# Mutating a minibinder against a winged helix-turn-helix domain

The target, a winged helix-turn-helix domain-containing protein from Gammaproteobacteria: LTRHEFRLLQCLLAQPERVFSREQLLDAMGVAADAGYERSIDSHIKSVRAKLRVVAADAEPIQTHRGLGYRFSPGHSRCR

The starting minibinder, 77 residues long: SERVRRIYRKYIKKVVRVMDEIENSSKEEARKILRDALKVFKKKIEEFEEQGDEELVRYMKNLYAVLLVLYNDFENQ

Here is the predicted structure of the unmutated complex.
Amino acid sequence: LTRHEFRLLQCLLAQPERVFSREQLLDAMGVAADAGYERSIDSHIKSVRAKLRVVAADAEPIQTHRGLGYRFSPGHSRCR
Amino acid sequence: SERVRRIYRKYIKKVVRVMDEIENSSKEEARKILRDALKVFKKKIEEFEEQGDEELVRYMKNLYAVLLVLYNDFENQ
């Protein structure tokens, strides 16, 4: 995990089941909220998901809530 | 289900604590912390499997995956 990926995951895990907006995640990570960094949140989520799938193919504990943000839900798995 | 939620919240807190500790540790200390945490979580997964707690096993495996991803960062450096 990169430093940003680590902090992103740390934020999500600290408040499980909370839906974080991209701006809220940037604020929690200590990164200034601008257009470039907001798009990076989506890229970081994608990277973290990919790394989790390498070690656990059916794991998807990070949920996307379209229009709202992301949350950590440890019981969530990919259903086909 | 409420029992399962109480238990997994406990283990989520342990993962968060591990992340806080490794952030403030040297690479060598972080590797030891993560190795120890992996051992604890693996043992608990085995115990839950023996008890037939399939839901807890799924939750614990997702947390174990997080710990593995963290561990891989330090092992390959």

The binder meets the target with its first and third helices. Helix 1 lies along target F6, L9, Q10 and L13 and reaches the loop carrying target P16 and E17. Helix 3 runs from the target's P74–G75 loop, across strand residue F72, to target L1, K51, L52 and V55.

All structures and binding effects here are computed estimates that only experiments could confirm. Mutations always refer to the binder, and each trial builds on, and is compared with, the best design so far.

## Trial 1: V16->A, M19->G, R58->F

In the prediction, V16->A, M19->G and R58->F seem to diminish affinity. Binder M19 rests against target F6, L9 and Q10, whereas glycine only grazes F6. A16 loses target L13, and F58 trades a hydrogen bond to the target's G75 backbone for nonpolar contact. Stripping hydrophobic surface from helix 1 is a plausible cause, and the starting design stays.

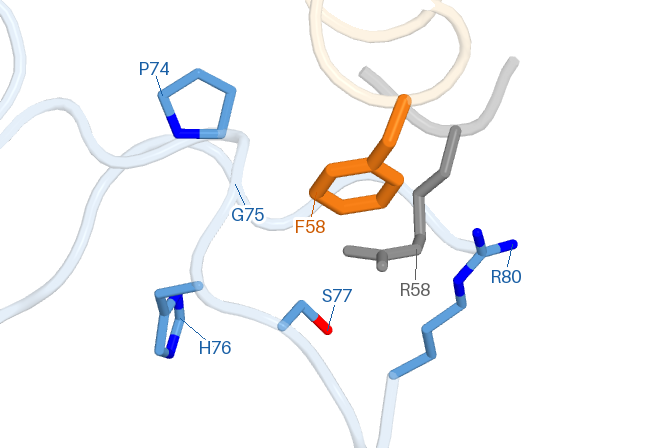
R58->F near target P74, G75 and S77, with the old side chain gray, the new one orange and target residues blue. Dashes in these pictures mark polar contacts in a single prediction; a bond that most other predictions lack is treated as absent in the text.

## Trial 2: Y11->E, E28->P, Y59->I

If the binder undergoes Y11->E, E28->P and Y59->I, its complex is predicted to form about as readily. Positions 11 and 28 make no lasting contact with the target. Isoleucine at 59 covers target P74 and G75 as tyrosine does, so the ring looks dispensable. The mutations are not kept.

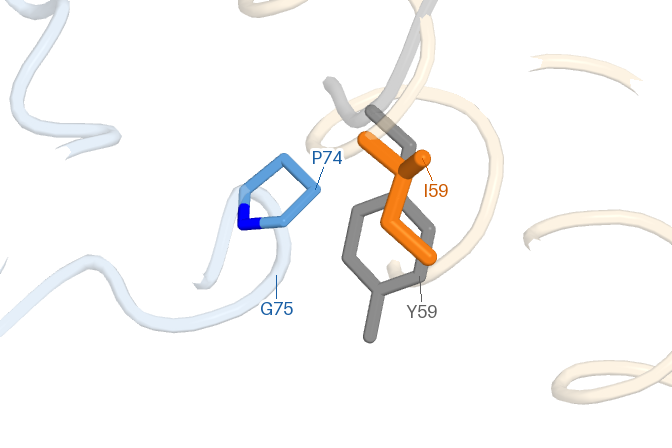
Y59->I beside target P74 and G75.

## Trial 3: I12->V, Y59->I, N62->D

With I12->V, Y59->I and N62->D, computed binding improves, and all three are carried forward. V12 keeps target L13 and P16 but releases P74, which I59 still touches. Binder N62 hydrogen-bonds to the target's P74 backbone; D62 bonds to the G75 backbone instead and nestles against target P61 and P74. A carboxylate suits an exposed backbone NH, which may explain the gain, though the mutations are not separated.

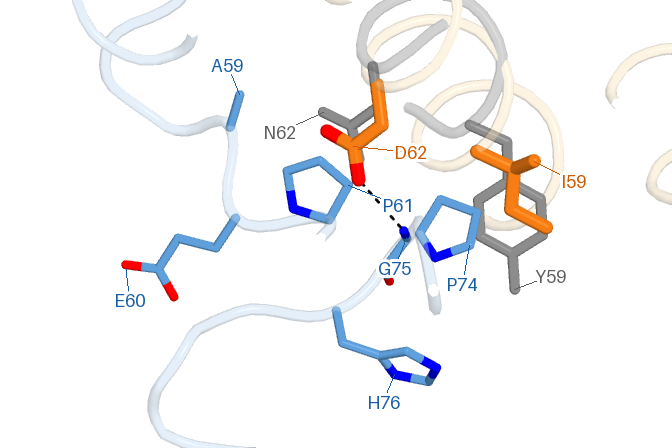
N62->D and Y59->I near target P61, P74 and G75.

## Trial 4: I59->E, A65->M

The I59->E, A65->M form is predicted to grip the target far less tightly and is dropped. E59 still meets target P74, but brings a charge to a nonpolar contact, close to the binder's own D62. M65 presses against target V55, A56, A59 and P61, where alanine fits with little contact. Hydrogen bonds to target E17 and Q10 disappear, suggesting that the extra bulk displaces the binder.

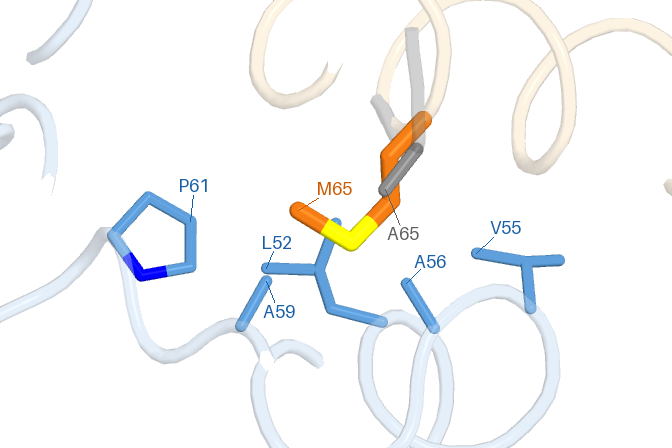
A65->M among target V55, A56, A59 and P61.

## Trial 5: E23->M, D62->Q, L63->Y

Set E23->M, D62->Q and L63->Y against the best design so far, and the predicted advantage stays with that design. M23 keeps target F6 but forfeits glutamate's salt bridge to target R7 and hydrogen bond to Q10. Q62 bonds to the target's P74 backbone instead of G75. Y63 extends beyond target F72 to L13 and P74, apparently without making up for the polar changes.

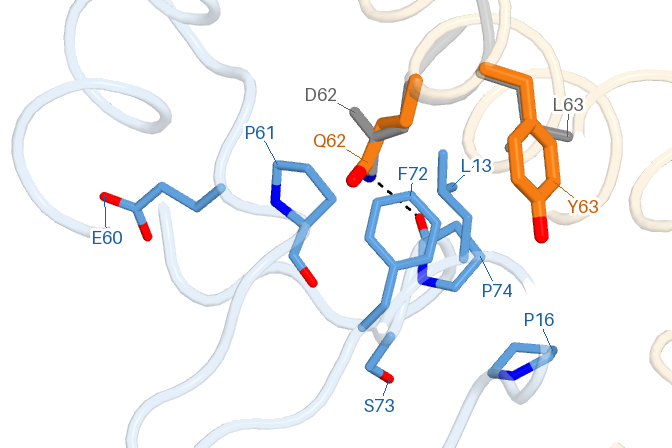
D62->Q and L63->Y near target L13, P61, F72 and P74.

## Trial 6: L68->Q, N72->L

The modelled interaction between the target and the L68->Q, N72->L variant is essentially unaffected. Glutamine at 68 leans on target V55 as leucine does, and either residue at 72 only brushes it. This edge seems indifferent to polarity, and neither mutation is retained.

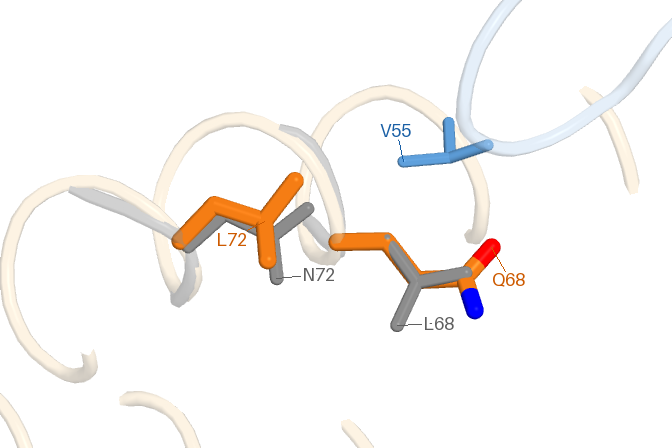
L68->Q and N72->L beside target V55.

## Trial 7: V15->Y, V69->F, D73->A

V15->Y, V69->F and D73->A seem to diminish predicted affinity sharply and are discarded. Binder V69 sits among target L1, K51, L52 and V55; phenylalanine reaches target L9 and loses V55. A73 cannot hydrogen-bond to the target's L1 backbone as aspartate does. Y15 gains target L13 while binder V12 and V16 lose it, so the new rings may be pushing their neighbors away.

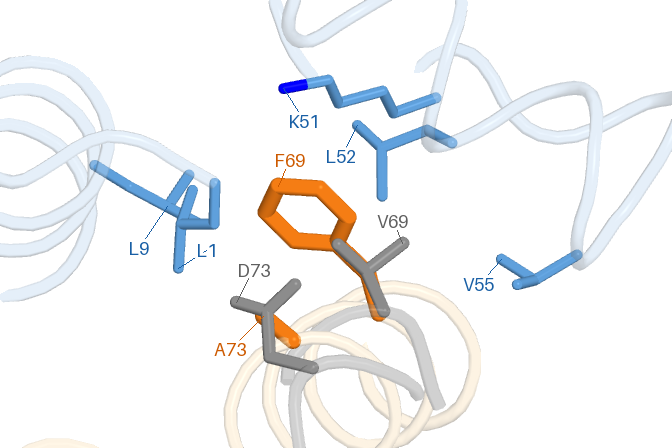
V69->F and D73->A near target L1, L9, K51, L52 and V55.

## Trial 8: M19->Y, V66->Y

If the binder undergoes M19->Y and V66->Y, its complex is expected to form much less readily, and the pair is rejected. The variant cannot be placed reliably on the target, so its contacts are unknown. Binder M19 normally meets target F6, L9 and Q10, and V66 meets target F72. Tyrosines at these central positions may simply not fit.

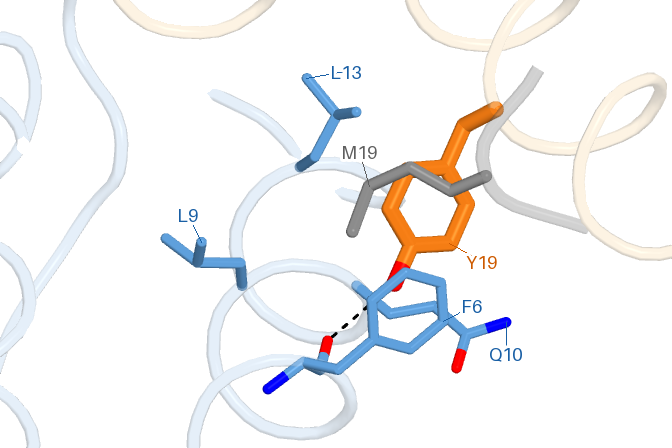
M19->Y with target F6, L9, Q10 and L13.

## Trial 9: Y8->M, E75->L

With Y8->M and E75->L, predicted binding improves, and both join the best design so far. Binder Y8 hydrogen-bonds to target E17 and touches P74. Methionine gives up that bond and settles against target P16 and P74, where a flexible nonpolar chain may suit the proline rings better. Position 75 stays off the interface, though an indirect contribution is possible.

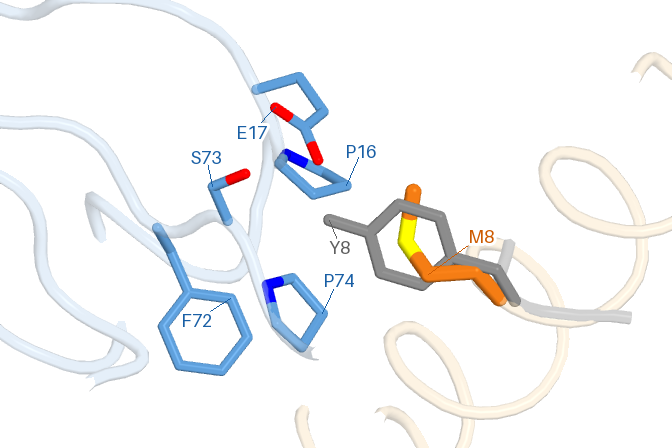
Y8->M near target P16, E17 and P74.

## Trial 10: V12->T, S25->A

The V12->T, S25->A form is predicted to grip about as tightly and is not adopted. Threonine, shaped much like valine, keeps target L13 and P16 and adds F72 without evident benefit. Position 25 lies in a binder loop and does not engage the target.

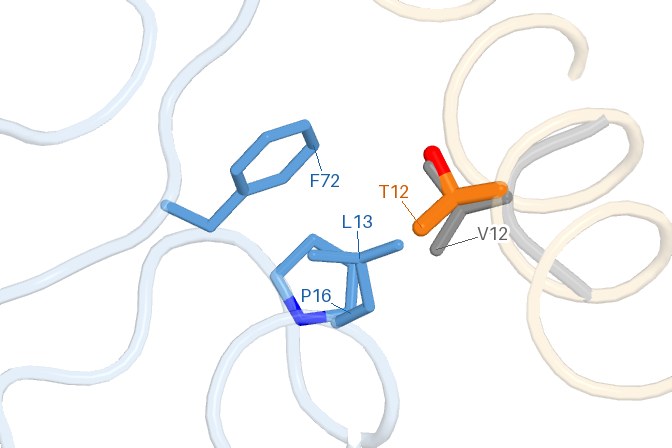
V12->T beside target L13, P16 and F72.

## Trial 11: V12->L, D62->F

Comparing V12->L and D62->F with the best design so far gives that design a large computed advantage, so it stays. L12 adds target F72, and F62 spreads onto target L52, A59 and F72 but loses the bond to the G75 backbone. Binder L63 also loses target F72, while D20 and E23 lose their hydrogen bonds to target Q10. Crowding around F72 probably disturbs the whole interface.

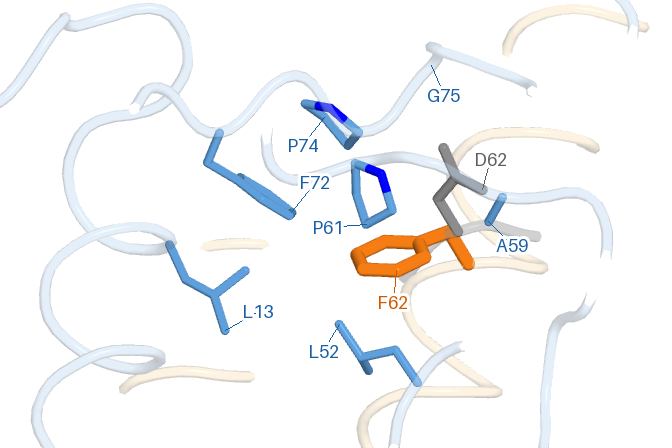
D62->F among target L52, A59, P61, F72 and P74.

## Trial 12: E23->A, I59->M, V69->A

The predicted interaction with the E23->A, I59->M, V69->A variant suffers, and it is set aside. A23 loses the polar links to target R7 and Q10, and M59 keeps target P74 but not G75. A69 hardly reaches target K51, L52 and V55. Taken with trial 7, this hints that valine is about the size that pocket accepts.

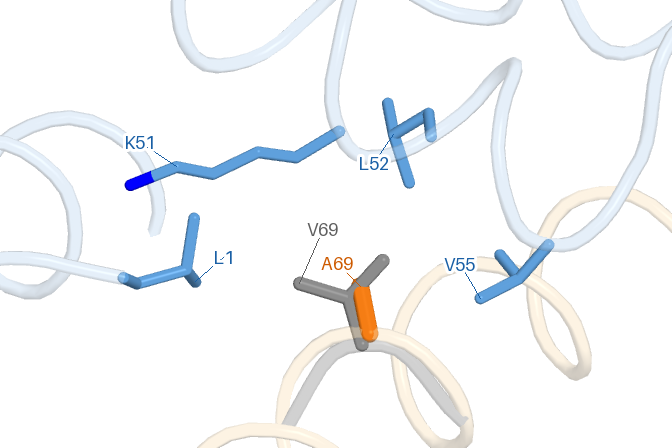
V69->A near target L1, K51, L52 and V55.

## Trial 13: R31->L, D73->S

R31->L and D73->S seem to enhance affinity in the model, and both are carried forward. Serine preserves the hydrogen bond to the target's L1 backbone with less bulk and no charge, while giving up other contact with L1. Binder V69 loses target V55, and position 31, on helix 2, is off the interface. The contacts do not explain the gain.

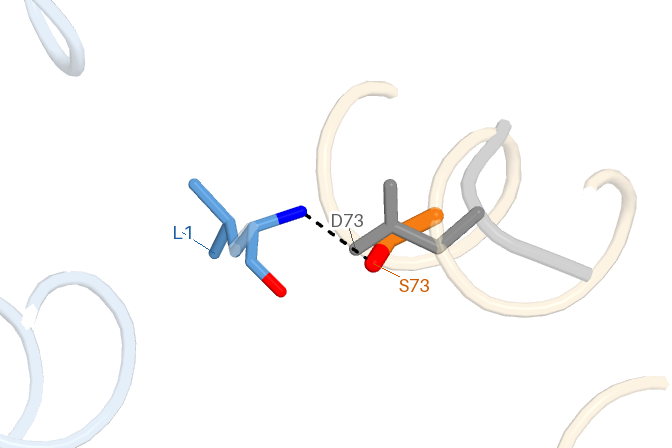
D73->S beside target L1.

## Trial 14: V16->W, I59->Y

If the binder undergoes V16->W and I59->Y, its complex is predicted to form less readily, so neither is kept. Tryptophan spreads from target L13 onto Q10 and A14, but binder M8 loses target P16 and P74, and V12 loses L13. Y59 no longer touches target G75. Since tyrosine and isoleucine look interchangeable in trial 2, I suspect the tryptophan of lifting helix 1.

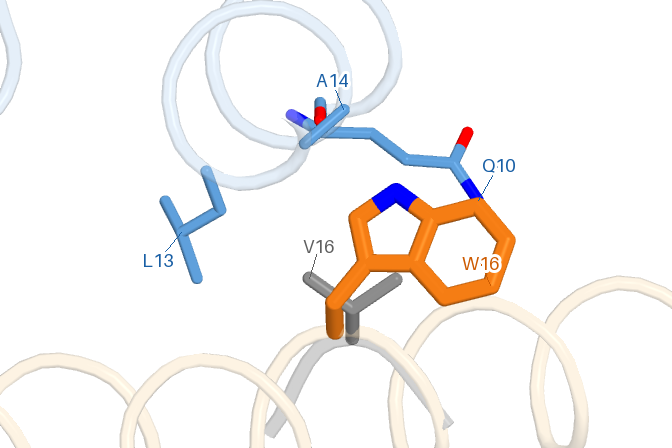
V16->W against target Q10, L13 and A14.

## Trial 15: M19->A, E23->K, I59->V

With M19->A, E23->K and I59->V, computed binding deteriorates, and the set is dropped. V59 preserves the contacts with target P74 and G75, but A19 only skims target F6 and Q10. K23 loses the hydrogen bond to target Q10 and puts a positive charge near target R7. Both helix 1 mutations are plausible causes.

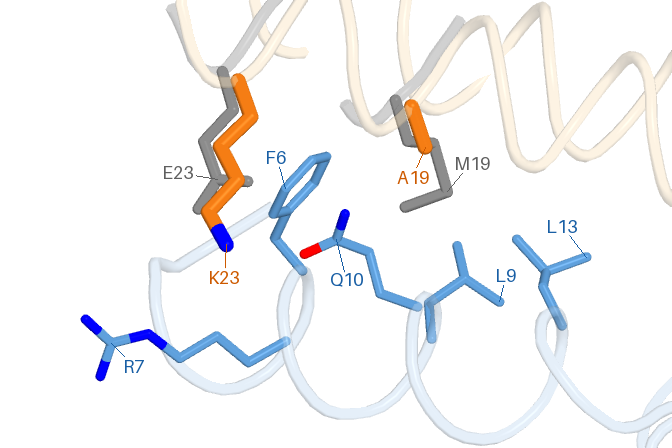
M19->A and E23->K near target F6, R7, L9 and Q10.

## Trial 16: R58->M, L68->I

The R58->M, L68->I form is expected to grip about as tightly and is not retained. M58 still touches target G75 without arginine's hydrogen bond to its backbone, and I68 still meets target V55. That bond therefore looks expendable, which points toward helix 1 for the loss in trial 1.

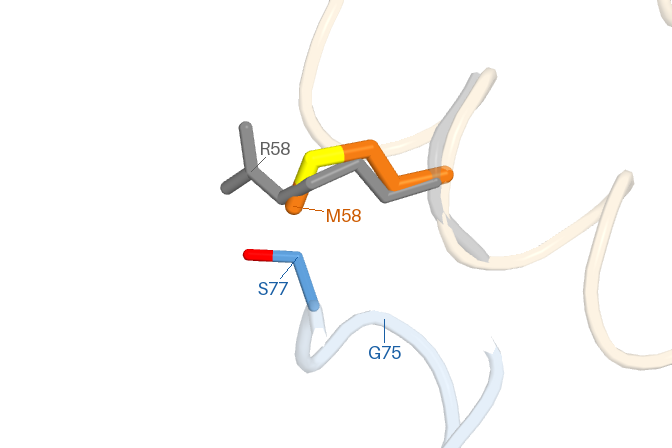
R58->M near target G75 and S77.

## Trial 17: M19->A, L68->Y

Weighing M19->A and L68->Y against the best design so far, the prediction strongly favors the existing design, which stays. A19 holds target F6 but loses L9 and Q10, and binder M8 slips off target P16. Y68 keeps target V55. The drop exceeds that of trial 15, which also has A19, so tyrosine may add a cost that the contacts do not reveal.

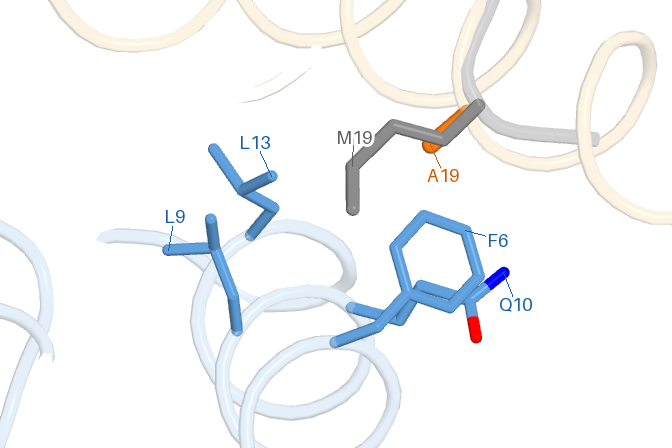
M19->A beside target F6, L9, Q10 and L13.

## Trial 18: V12->T, L63->N

The computed interaction with the V12->T, L63->N variant is about the same, and it is not adopted. N63 largely withdraws from target F72, while T12 again reaches that ring. Threonine may compensate, or binder L63 may simply contribute little.

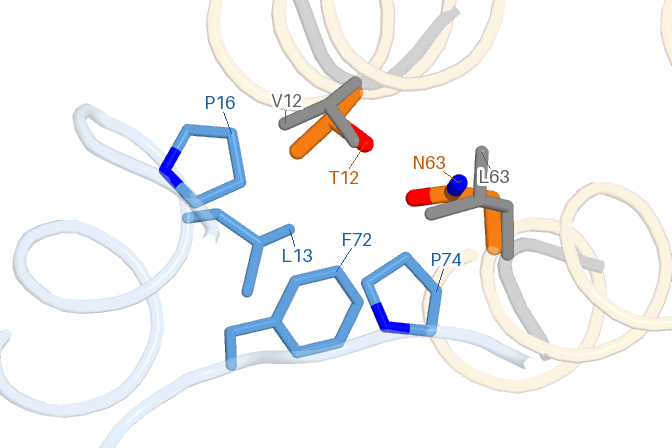
V12->T and L63->N around target L13, P16, F72 and P74.

## Trial 19: R9->Y, K32->R

R9->Y and K32->R seem to leave predicted affinity intact and are not kept. Binder R9 only grazes target P16 and E17; tyrosine lies against P16, with no apparent reward at this rim. Position 32 remains off the interface.

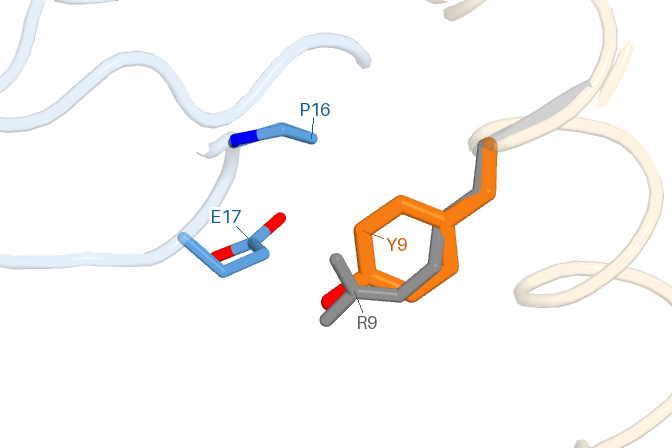
R9->Y near target P16 and E17.

## The final design

The best design overall comes from trial 13: SERVRRIMRKYVKKVVRVMDEIENSSKEEALKILRDALKVFKKKIEEFEEQGDEELVRIMKDLYAVLLVLYNSFLNQ

It carries Y8->M, I12->V, R31->L, Y59->I, N62->D, D73->S and E75->L. Its predicted binding is far better than that of the start, and its interface is modelled with confidence.

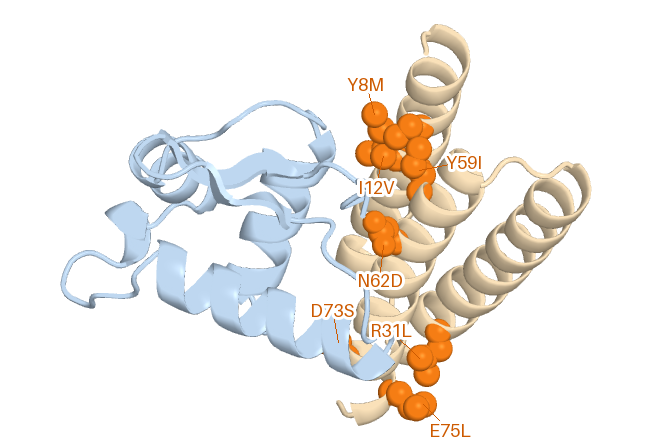
The final complex, with the target pale blue, the binder pale orange and side chains that differ from the start as orange spheres.

## What this target wants from a binder

Because mutations come in groups, these preferences are inferences. On binder helix 1, the predictions favor methionine at 8 against target P16 and P74, valine or threonine at 12 and valine at 16 beside target L13, and methionine at 19 across target F6, L9 and Q10. Binder D20 and E23 supply hydrogen bonds to target Q10, and every variant replacing M19 or E23 fares worse.

On helix 3, they favor a nonpolar residue such as isoleucine at 59 against target P74, aspartate at 62 for the G75 backbone, and a small residue at 65. Valines suit position 66, against target F72, and position 69, among target L1, K51 and L52. Serine at 73 maintains the bond to the target's L1 backbone. Binder positions 9, 58, 63, 68 and 72 tolerate some change.

The predictions argue against hollowing out binder positions 19 and 69, and against adding bulk at 16, 62, 65, 66 or 69. Larger side chains there often touch more of the target while contacts elsewhere fall away, so the modelled preference is for a close fit that lets both helices sit down together.